Student: The target is an Asp23/Gls24 family envelope stress response protein from Bacillota, possibly one domain of it, and the binder is a nanobody.

Target: MPSGDTMAQEYVLIQPDHAHLGQIALTKEVFEMIARIACEEEDGVAGLDVGPLKRPVLCKIQDNLLNVHVEVKIKYGSNVSKVCEDLQLKIFQAVLQMTDLKCNLIDIKVAGFAFNAH

Starting nanobody: EVQLQASGGGLVQAGGSLRLSCAASGSPIDSYETAWYRQSPGKERELVAKSLWGETDYADSVKGRFTISNDAAKNTVDLQMNSLKPEDTAVYYCNAERGVSILTGRPPASVWGQGTQVTVSS

Predicted complex (target, then binder):
């Protein structure tokens, strides 16, 4: 049995060998930043669910598979399913366009609603 | 559909330890974000610890004393509680959540176990 130690990777190799010039790798923080920006840009998303003891963006790289988890608040009155679908596609496309990597899983947790009332 | 059963609560003296266990059935617990919450009478339920994909977070009041861990072989999420204090007295609840993902088609979920009482005497 393999060690069962499927190591949590801190990076993904995107060009592991290129004419002996070395390797190119992206850290999981790169993917977390891409996801964070996508959440901030999506119209129906009020924002990430920030606060004490909250981890609104988390990426996991295991066996070169990228999983993305985001926790968001949705603008009150929005269609939650449509906003989540649009956000998932935005994250998927942003990662693909910037890194050529396809996400394995994009998990969206809706923590609640917010609106621009003052 | 995952189902959760919490156990391991009891009465313990201050400074002691307890290990809570949350057994999952119906689905692998590692596919969920897992958490332990607690609730004292008259207070809101508060997050104690959570875990997703090997990343753990703890409330400041328990950091360094409590450890959340998943056991894939037993399909459990456990909370090891050390150096217990009277203010840790509460009903403890385990929770498993996952969001919607159209890439995999899996449904969202938020499931709670039944509470288990922890009482820490001075």
């Amino acid at each position: 049995m393999p060690s069962g130690d499927t190591m949590a990777q801190e990076y993904v190799l995107i060009q592991p060998d290129h004419a002996h010039l070395g390797q190119i790798a992206l850290t999981k923080e790169v993917f977390e930043m891409i996801a964070r920006i996508a959440c901030e840009e999506e119209d129906g998303v009020a924002g990430l669910d920030v606060g004490p003891l909250k981890r609104p963006v988390l990426c996991k790289i295991q066996d070169n598979l990228l999983n993305v988890h985001v926790e968001v608040k949705i603008k009150y009155g929005s269609n939650v399913s449509k906003v989540c679908e649009d956000l998932q596609l935005k994250i998927f496309q942003a990662v693909l366009q910037m890194t050529d990597l396809k996400c394995n899983l994009i998990d969206i947790k809706v923590a609640g609603f917010a609106f621009n009332a003052h | 559909e995952v189902q959760l059963q919490a156990s391991g609560g009891g009465l313990v003296q201050a400074g002691g330890s307890l290990r809570l266990s949350c057994a999952a059935s119906g689905s692998p617990i590692d596919s969920y974000e897992t958490a332990w919450y607690r609730q004292s009478p008259g207070k809101e339920r508060e997050l104690v610890a959570k875990s997703l994909w090997g990343e753990t977070d703890y409330a400041d009041s328990v950091k360094g004393r409590f450890t959340i861990s998943n056991d894939a072989a037993k399909n459990t999420v456990d909370l090891q509680m050390n150096s217990l204090k009277p203010e840790d007295t509460a009903v403890y609840y385990c929770n498993a959540e996952r969001g919607v993902s159209i890439l995999t088609g899996r449904p969202p979920a938020s499931v709670w176990g039944q509470g288990t009482q922890v009482t820490v005497s001075s």

Where do they meet?

Tutor: The site spans the target's strands around Leu58, His69 and Ile108, a helix carrying Gln88 and Phe92, and the loop from Leu53 to Arg55. Numbering is sequential along each chain, with no antibody scheme. All structures and outcomes here are model predictions, so experiments might disagree.

Student: The first round is E33M/D57L/S101I. Glu33 and Asp57 form salt bridges with the target's Lys109 and Arg55, and Ser101 hydrogen-bonds to its Ile106 backbone. Is binding worse or better?

Tutor: Far worse, by prediction, with no reliable pose. Three polar contacts give way to hydrophobic side chains at once, so the cause is unclear. The start remains the parent sequence, the best so far.

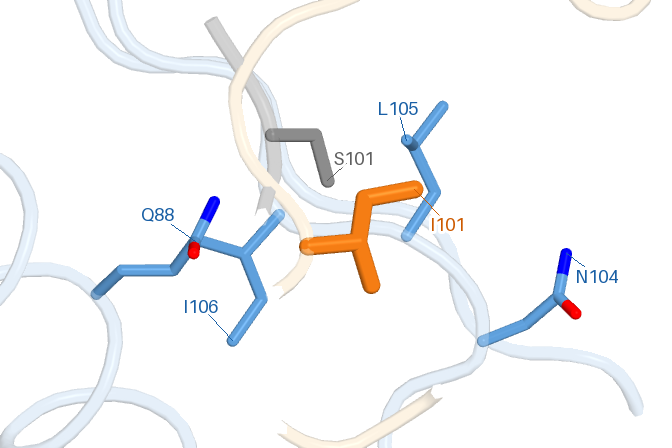
S101I near the target's Gln88 and Ile106, with the old side chain gray, the new one orange and target residues blue. Here and below, any dashes link polar atoms that lie close in one sampled model; the text counts only contacts that most of the models share.

Student: Next is E33S/I102V/T104V. Glu33 also lies near the target's like-charged Glu71. In CDR3, Ile102 packs against the target's helix at Glu85, Gln88 and Leu89, while Thr104 grazes its Asn104 and Leu105. What would you expect?

Tutor: Probably much stronger binding, and this becomes the parent sequence. Ser33 makes no lasting contact, Val102 keeps the Glu85 packing and a backbone hydrogen bond to Gln88, and Val104 rests on Leu105. Less repulsion and added hydrophobic contact may both help.

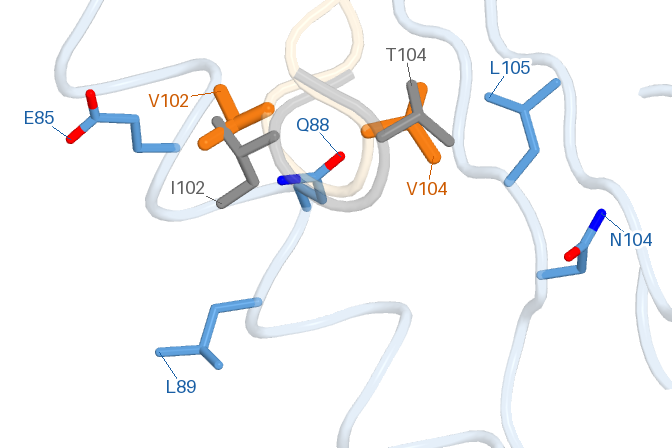
I102V/T104V beside the target's Glu85, Gln88 and Leu105.

Student: Briefly: D57E/A59L and binding? In CDR2, Asp57 pairs with the target's Arg55, and Ala59 brushes its Leu53.

Tutor: The pair is predicted to impair it greatly. Leu59 packs on Leu53, but Glu57 loses the salt bridge. The binder's Lys50 trades its hydrogen bond to the Leu53 backbone for a salt bridge with the target's Glu71. The longer side chains may disturb the fit against this loop.

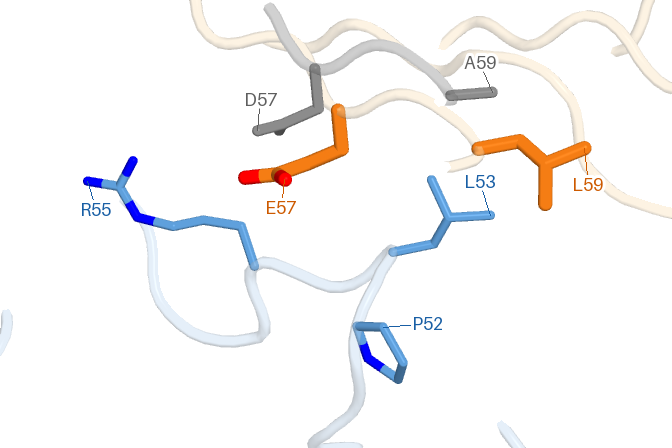
D57E/A59L beside the target's Leu53 and Arg55.

Student: Val100 packs against the target's Cys84 and Ile108, pairing backbones with the latter, while Gly105 has no steady contact. Is V100R/G105R worse or better?

Tutor: Far worse in the model, which finds no convincing pose. A long, charged arginine probably suits valine's hydrophobic spot poorly, though losing glycine's flexibility could also matter.

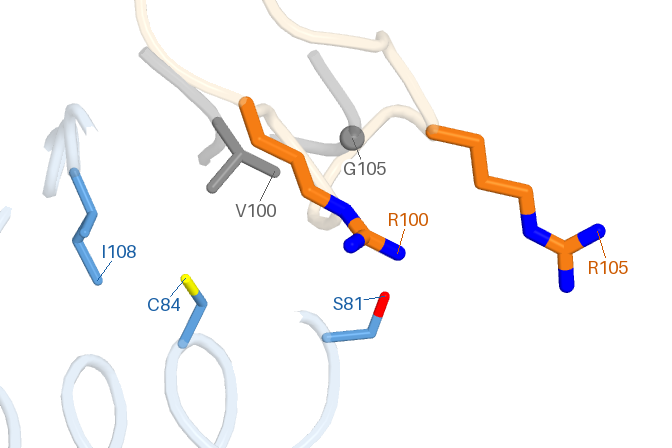
V100R/G105R overlaid on the parent's pose, near the target's Cys84 and Ile108.

Student: What would you expect from W53D/L103H? Trp53 lies across the target's Leu58 to Lys60 and Asn67 to His69. Leu103 packs against its Phe92 and Leu105.

Tutor: Probably much weaker binding, and no dependable pose emerges. Both changes put polar groups where hydrophobic side chains cover the target, which likely sacrifices packing.

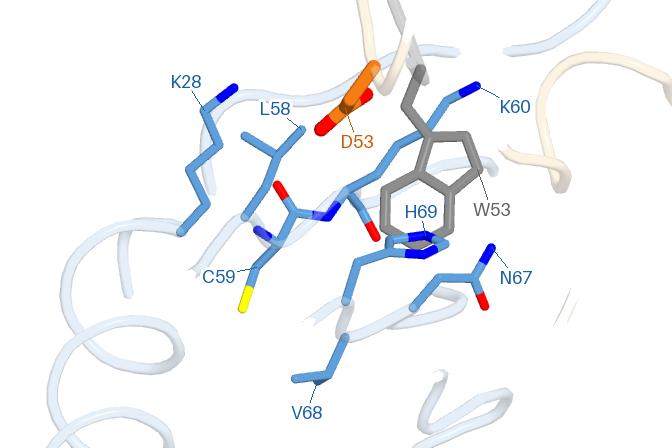
W53D near the target's Leu58, Lys60 and His69.

Student: Briefly: K50Y/L52F/Y58H? Lys50 hydrogen-bonds to the target's Leu53 backbone, Leu52 packs against its Leu58 and His69, and Tyr58 skims its Leu53.

Tutor: A large predicted loss. Phe52 and His58 keep similar contacts, while Tyr50 turns to the target's Lys54 and Glu71. The bond to Leu53 and the salt bridge from Asp57 both vanish, so altered loop contacts may be responsible.

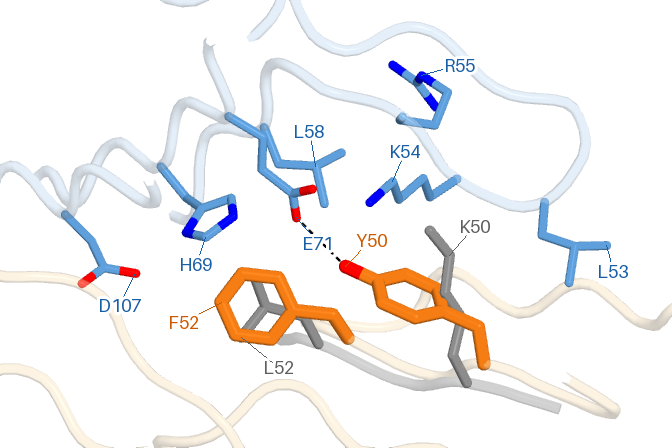
K50Y/L52F near the target's Leu53, Lys54, His69 and Glu71.

Student: Ser31 in CDR1 has no steady contact, and Ala59 only brushes the target's Leu53. Worse or better with S31D/A59P?

Tutor: Better, as modelled, so both enter the parent sequence. Asp31 makes no steady contact either, while Pro59 packs against Leu53. Its compact, rigid ring may suit that spot, although the changes are not separated.

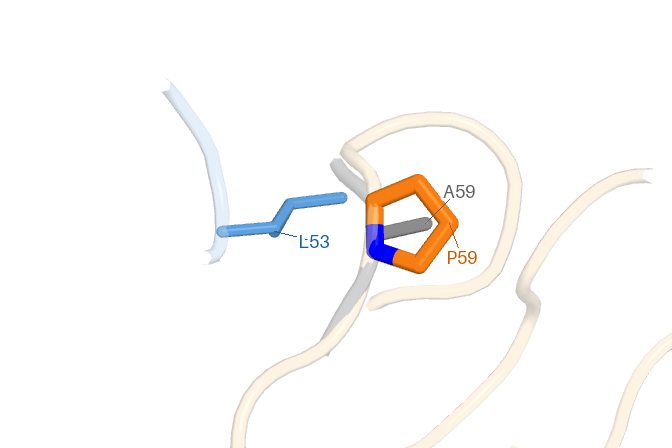
A59P beside the target's Leu53.

Student: What should K50Y/P59A do? Lys50 bonds to the backbone of the target's Leu53, and Pro59 packs against that residue.

Tutor: Probably weaken binding sharply. Tyr50 lies against the target's Arg55, Asp57 loses its salt bridge, and Ala59 hardly reaches Leu53. Since earlier parents manage with alanine, tyrosine is the likelier cause.

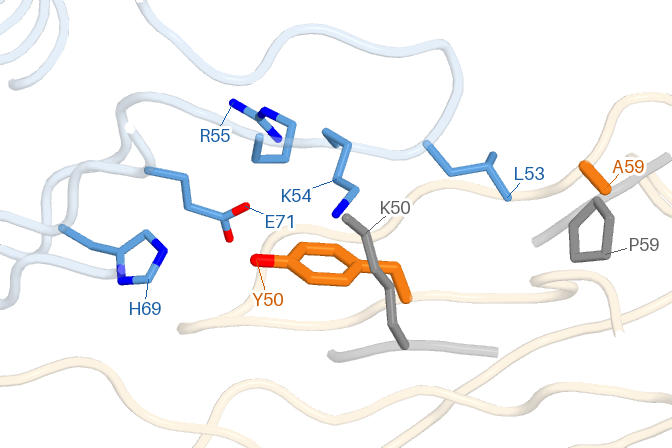
K50Y/P59A near the target's Leu53 and Arg55.

Student: Briefly: P59R/V102I? Pro59 rests on the target's Leu53, and Val102 contacts its Glu85 and Gln88.

Tutor: Little predicted effect, so the parent sequence stays. Arg59 only grazes Leu53, Ile102 keeps valine's contacts, and the binder's Leu103 and Val104 gain packing. Small gains and losses may cancel.

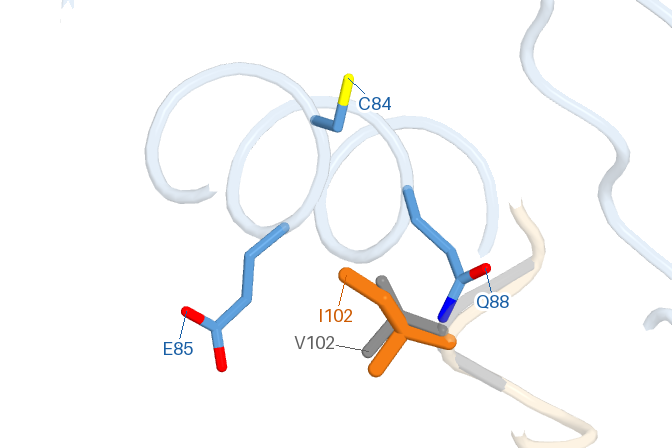
V102I beside the target's Glu85 and Gln88.

Student: Glu55 forms salt bridges with the target's Lys28 and Arg55 and touches its Leu58. Ser110 has no steady contact. Is E55W/S110N worse or better?

Tutor: Better, by prediction, and both are carried forward. Trp55 packs against the target's Lys54, Arg55 and Leu58, while Asn110 makes no lasting contact. Asp57 swaps its salt bridge for packing on the target's Leu53. A broad ring against the hydrocarbon stems of lysine and arginine may outweigh the lost charge pairs.

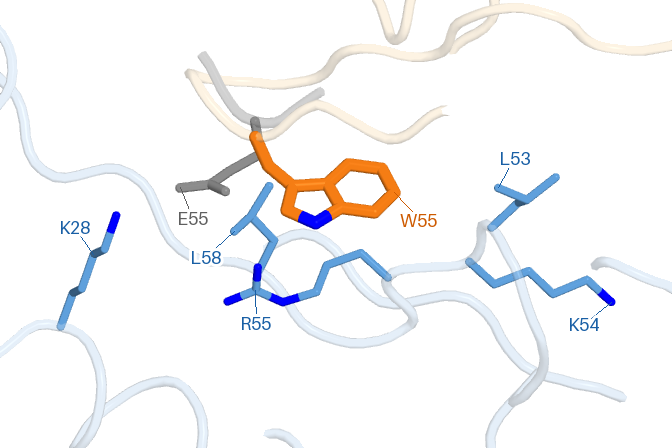
E55W near the target's Lys28, Lys54, Arg55 and Leu58.

Student: What do you expect of W53H/G99E? Trp53 spans the target's Leu58 and His69 strands, and Gly99's backbone hydrogen-bonds to its Asp107.

Tutor: Probably far weaker binding, with no trustworthy pose. Histidine offers less surface than tryptophan, and glutamate could crowd the backbone contact or repel Asp107.

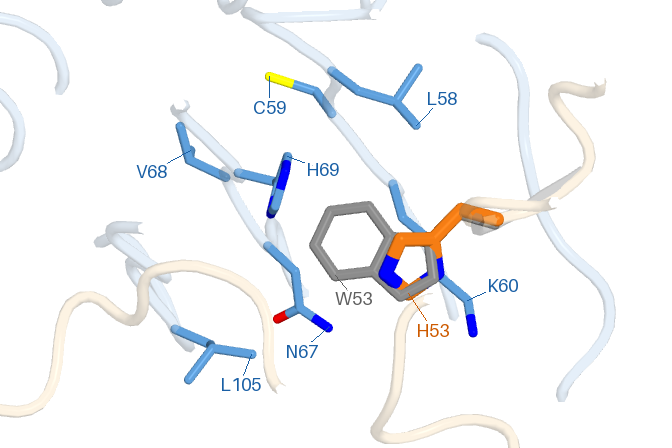
W53H overlaid on the parent's pose, near the target's Leu58 and His69.

Student: Briefly: K50M/R106I? Lys50 bonds to the target's Leu53 backbone, near its like-charged Lys109. Arg106 packs against its Leu105 and pairs with its Asp107.

Tutor: They are predicted to impair binding severely. Met50 packs on Leu53 but cannot donate the hydrogen bond. Ile106 loses the salt bridge and scarcely meets Leu105, which the binder's Leu103 also leaves. Hydrophobic bulk seems a poor substitute for these polar contacts.

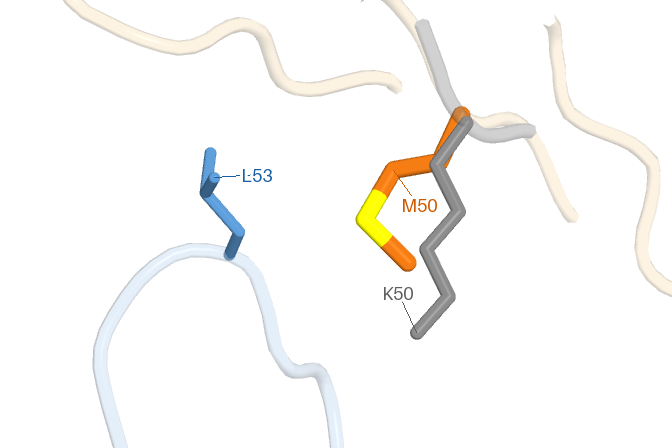
K50M beside the target's Leu53.

Student: Worse or better with W53Q/V100M? Trp53 covers the target's Leu58 and His69 strands, and Val100 sits against its Cys84 and Ile108.

Tutor: Far worse in the model, without a credible pose. Glutamine lacks the broad ring, and methionine, though hydrophobic, lacks valine's short, branched shape that favors strand pairing. Either could explain it.

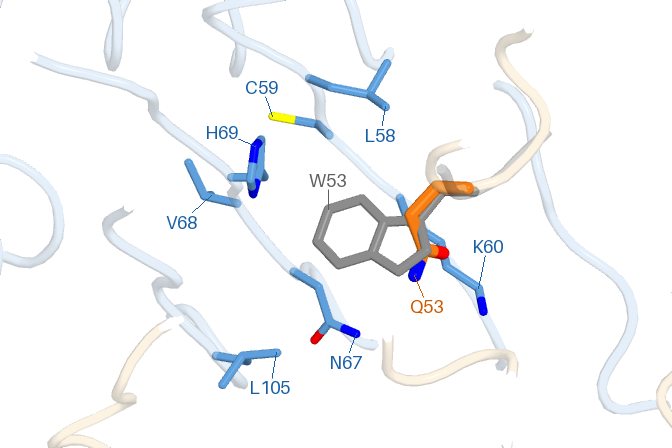
W53Q overlaid on the parent's pose, near the target's Leu58 and His69.

Student: And what would W53Y/L103T do? Trp53 has the same strand contacts, and Leu103 packs against the target's Gln88, Phe92 and Leu105.

Tutor: Probably weaken binding. Tyr53 keeps every contact except the target's Val68, suggesting a large aromatic ring can partly stand in. Thr103 loses leucine's packing and only skims the target's Asn104 and Ile106, while the binder's Arg106 loses its salt bridge.

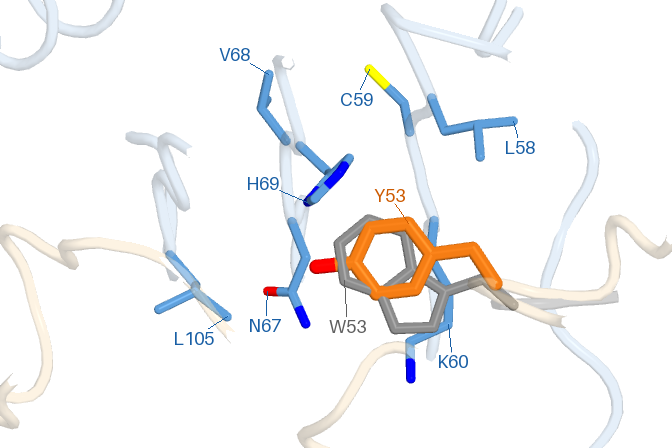
W53Y against the target's Leu58, Val68 and His69.

Student: Briefly: V100D/L103Y/R106Y? Val100 contacts the target's Cys84 and Ile108, Leu103 its Gln88, Phe92 and Leu105, and Arg106 its Leu105 and Asp107.

Tutor: A large predicted loss, with no settled pose. Aspartate brings charge to a hydrophobic spot, Tyr103 may be too bulky, and Tyr106 cannot form a salt bridge. Their shares are unknown.

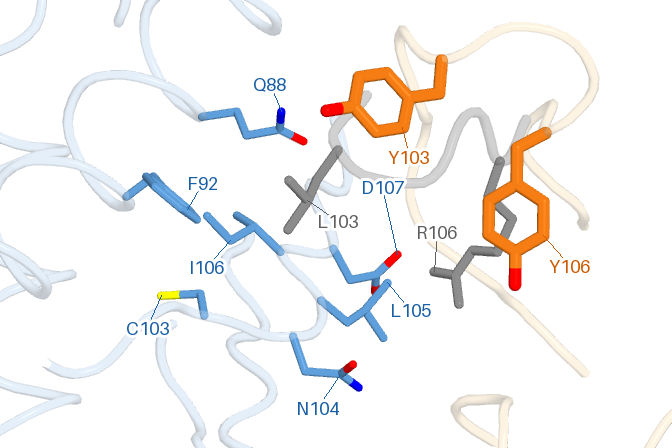
L103Y/R106Y overlaid on the parent's pose, near the target's Phe92, Leu105 and Asp107.

Student: Trp55 lies against the target's Lys54, Arg55 and Leu58. Val102 packs on its Glu85 and Gln88, with a backbone hydrogen bond to the latter. Is W55E/V102P worse or better?

Tutor: Worse, as modelled, although the binder's Glu55 and Asp57 regain their salt bridges. Pro102 keeps the packing but loses the hydrogen bond, and proline has no backbone NH to donate. Losing that bond or tryptophan's surface could account for it.

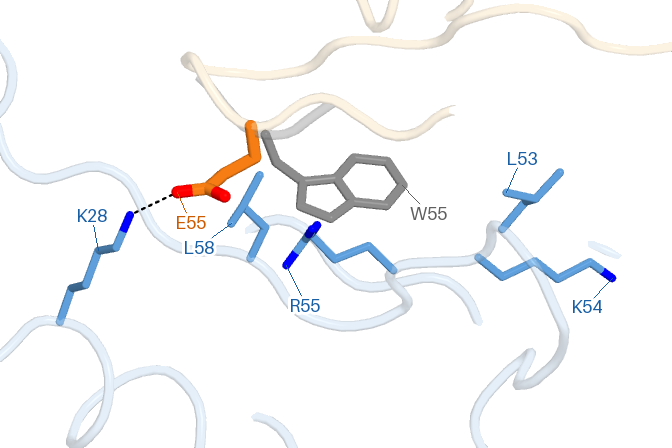
W55E near the target's Lys28, Arg55 and Leu58.

Student: What would you expect from D57S/P59L? Both old residues pack against the target's Leu53.

Tutor: Probably much weaker binding. Ser57 still touches Leu53, but Leu59 barely does, and the binder's Lys50 loses its hydrogen bond there. That bond also disappears in the other round with Leu59, so leucine may shift the loop, though position 57 changes both times.

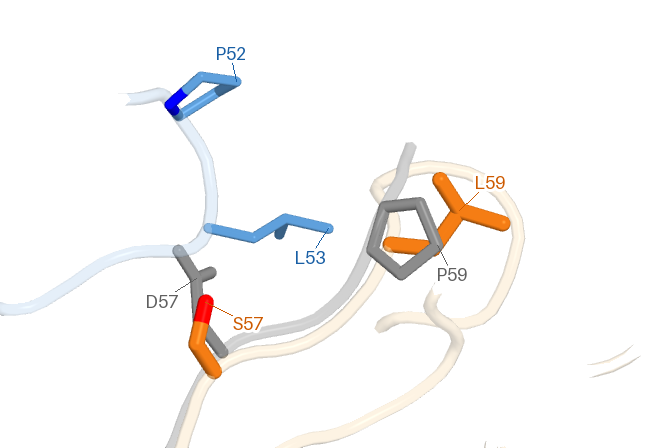
D57S/P59L beside the target's Pro52 and Leu53.

Student: Which design comes out best overall?

Tutor: The one carrying S31D/E33S/E55W/A59P/I102V/T104V/S110N. It has a confidently modelled interface and is predicted to bind far better than the start.

Final nanobody: EVQLQASGGGLVQAGGSLRLSCAASGSPIDDYSTAWYRQSPGKERELVAKSLWGWTDYPDSVKGRFTISNDAAKNTVDLQMNSLKPEDTAVYYCNAERGVSVLVGRPPANVWGQGTQVTVSS

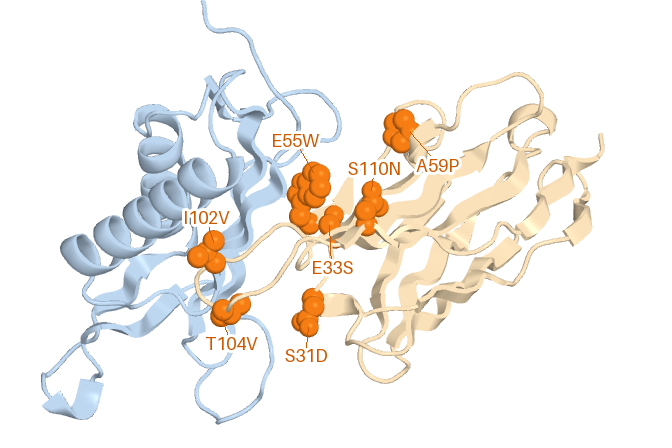
The final complex, with the target pale blue, the binder pale orange and side chains that differ from the start as orange spheres.

Student: So what does this target want from a binder?

Tutor: In CDR2, the predictions favor broad aromatics: Trp53 across the target's strands and Trp55 against its Lys54, Arg55 and Leu58. They favor Lys50 bonding to the target's Leu53 backbone, with Asp57 and Pro59 packed against that residue.

In CDR3, they favor backbone hydrogen bonds from Gly99 and Val100 to the target's strand, valine or isoleucine at 102 against its helix, Leu103 against its Phe92 and Leu105, and Arg106 paired with its Asp107.

They disfavor small or polar residues at 53, long or charged ones at 100, leucine at 59, and replacing Lys50 or Leu103. Salt bridges from positions 33, 55 and 57 appear dispensable. Since every round combines changes, each single-position preference remains an inference.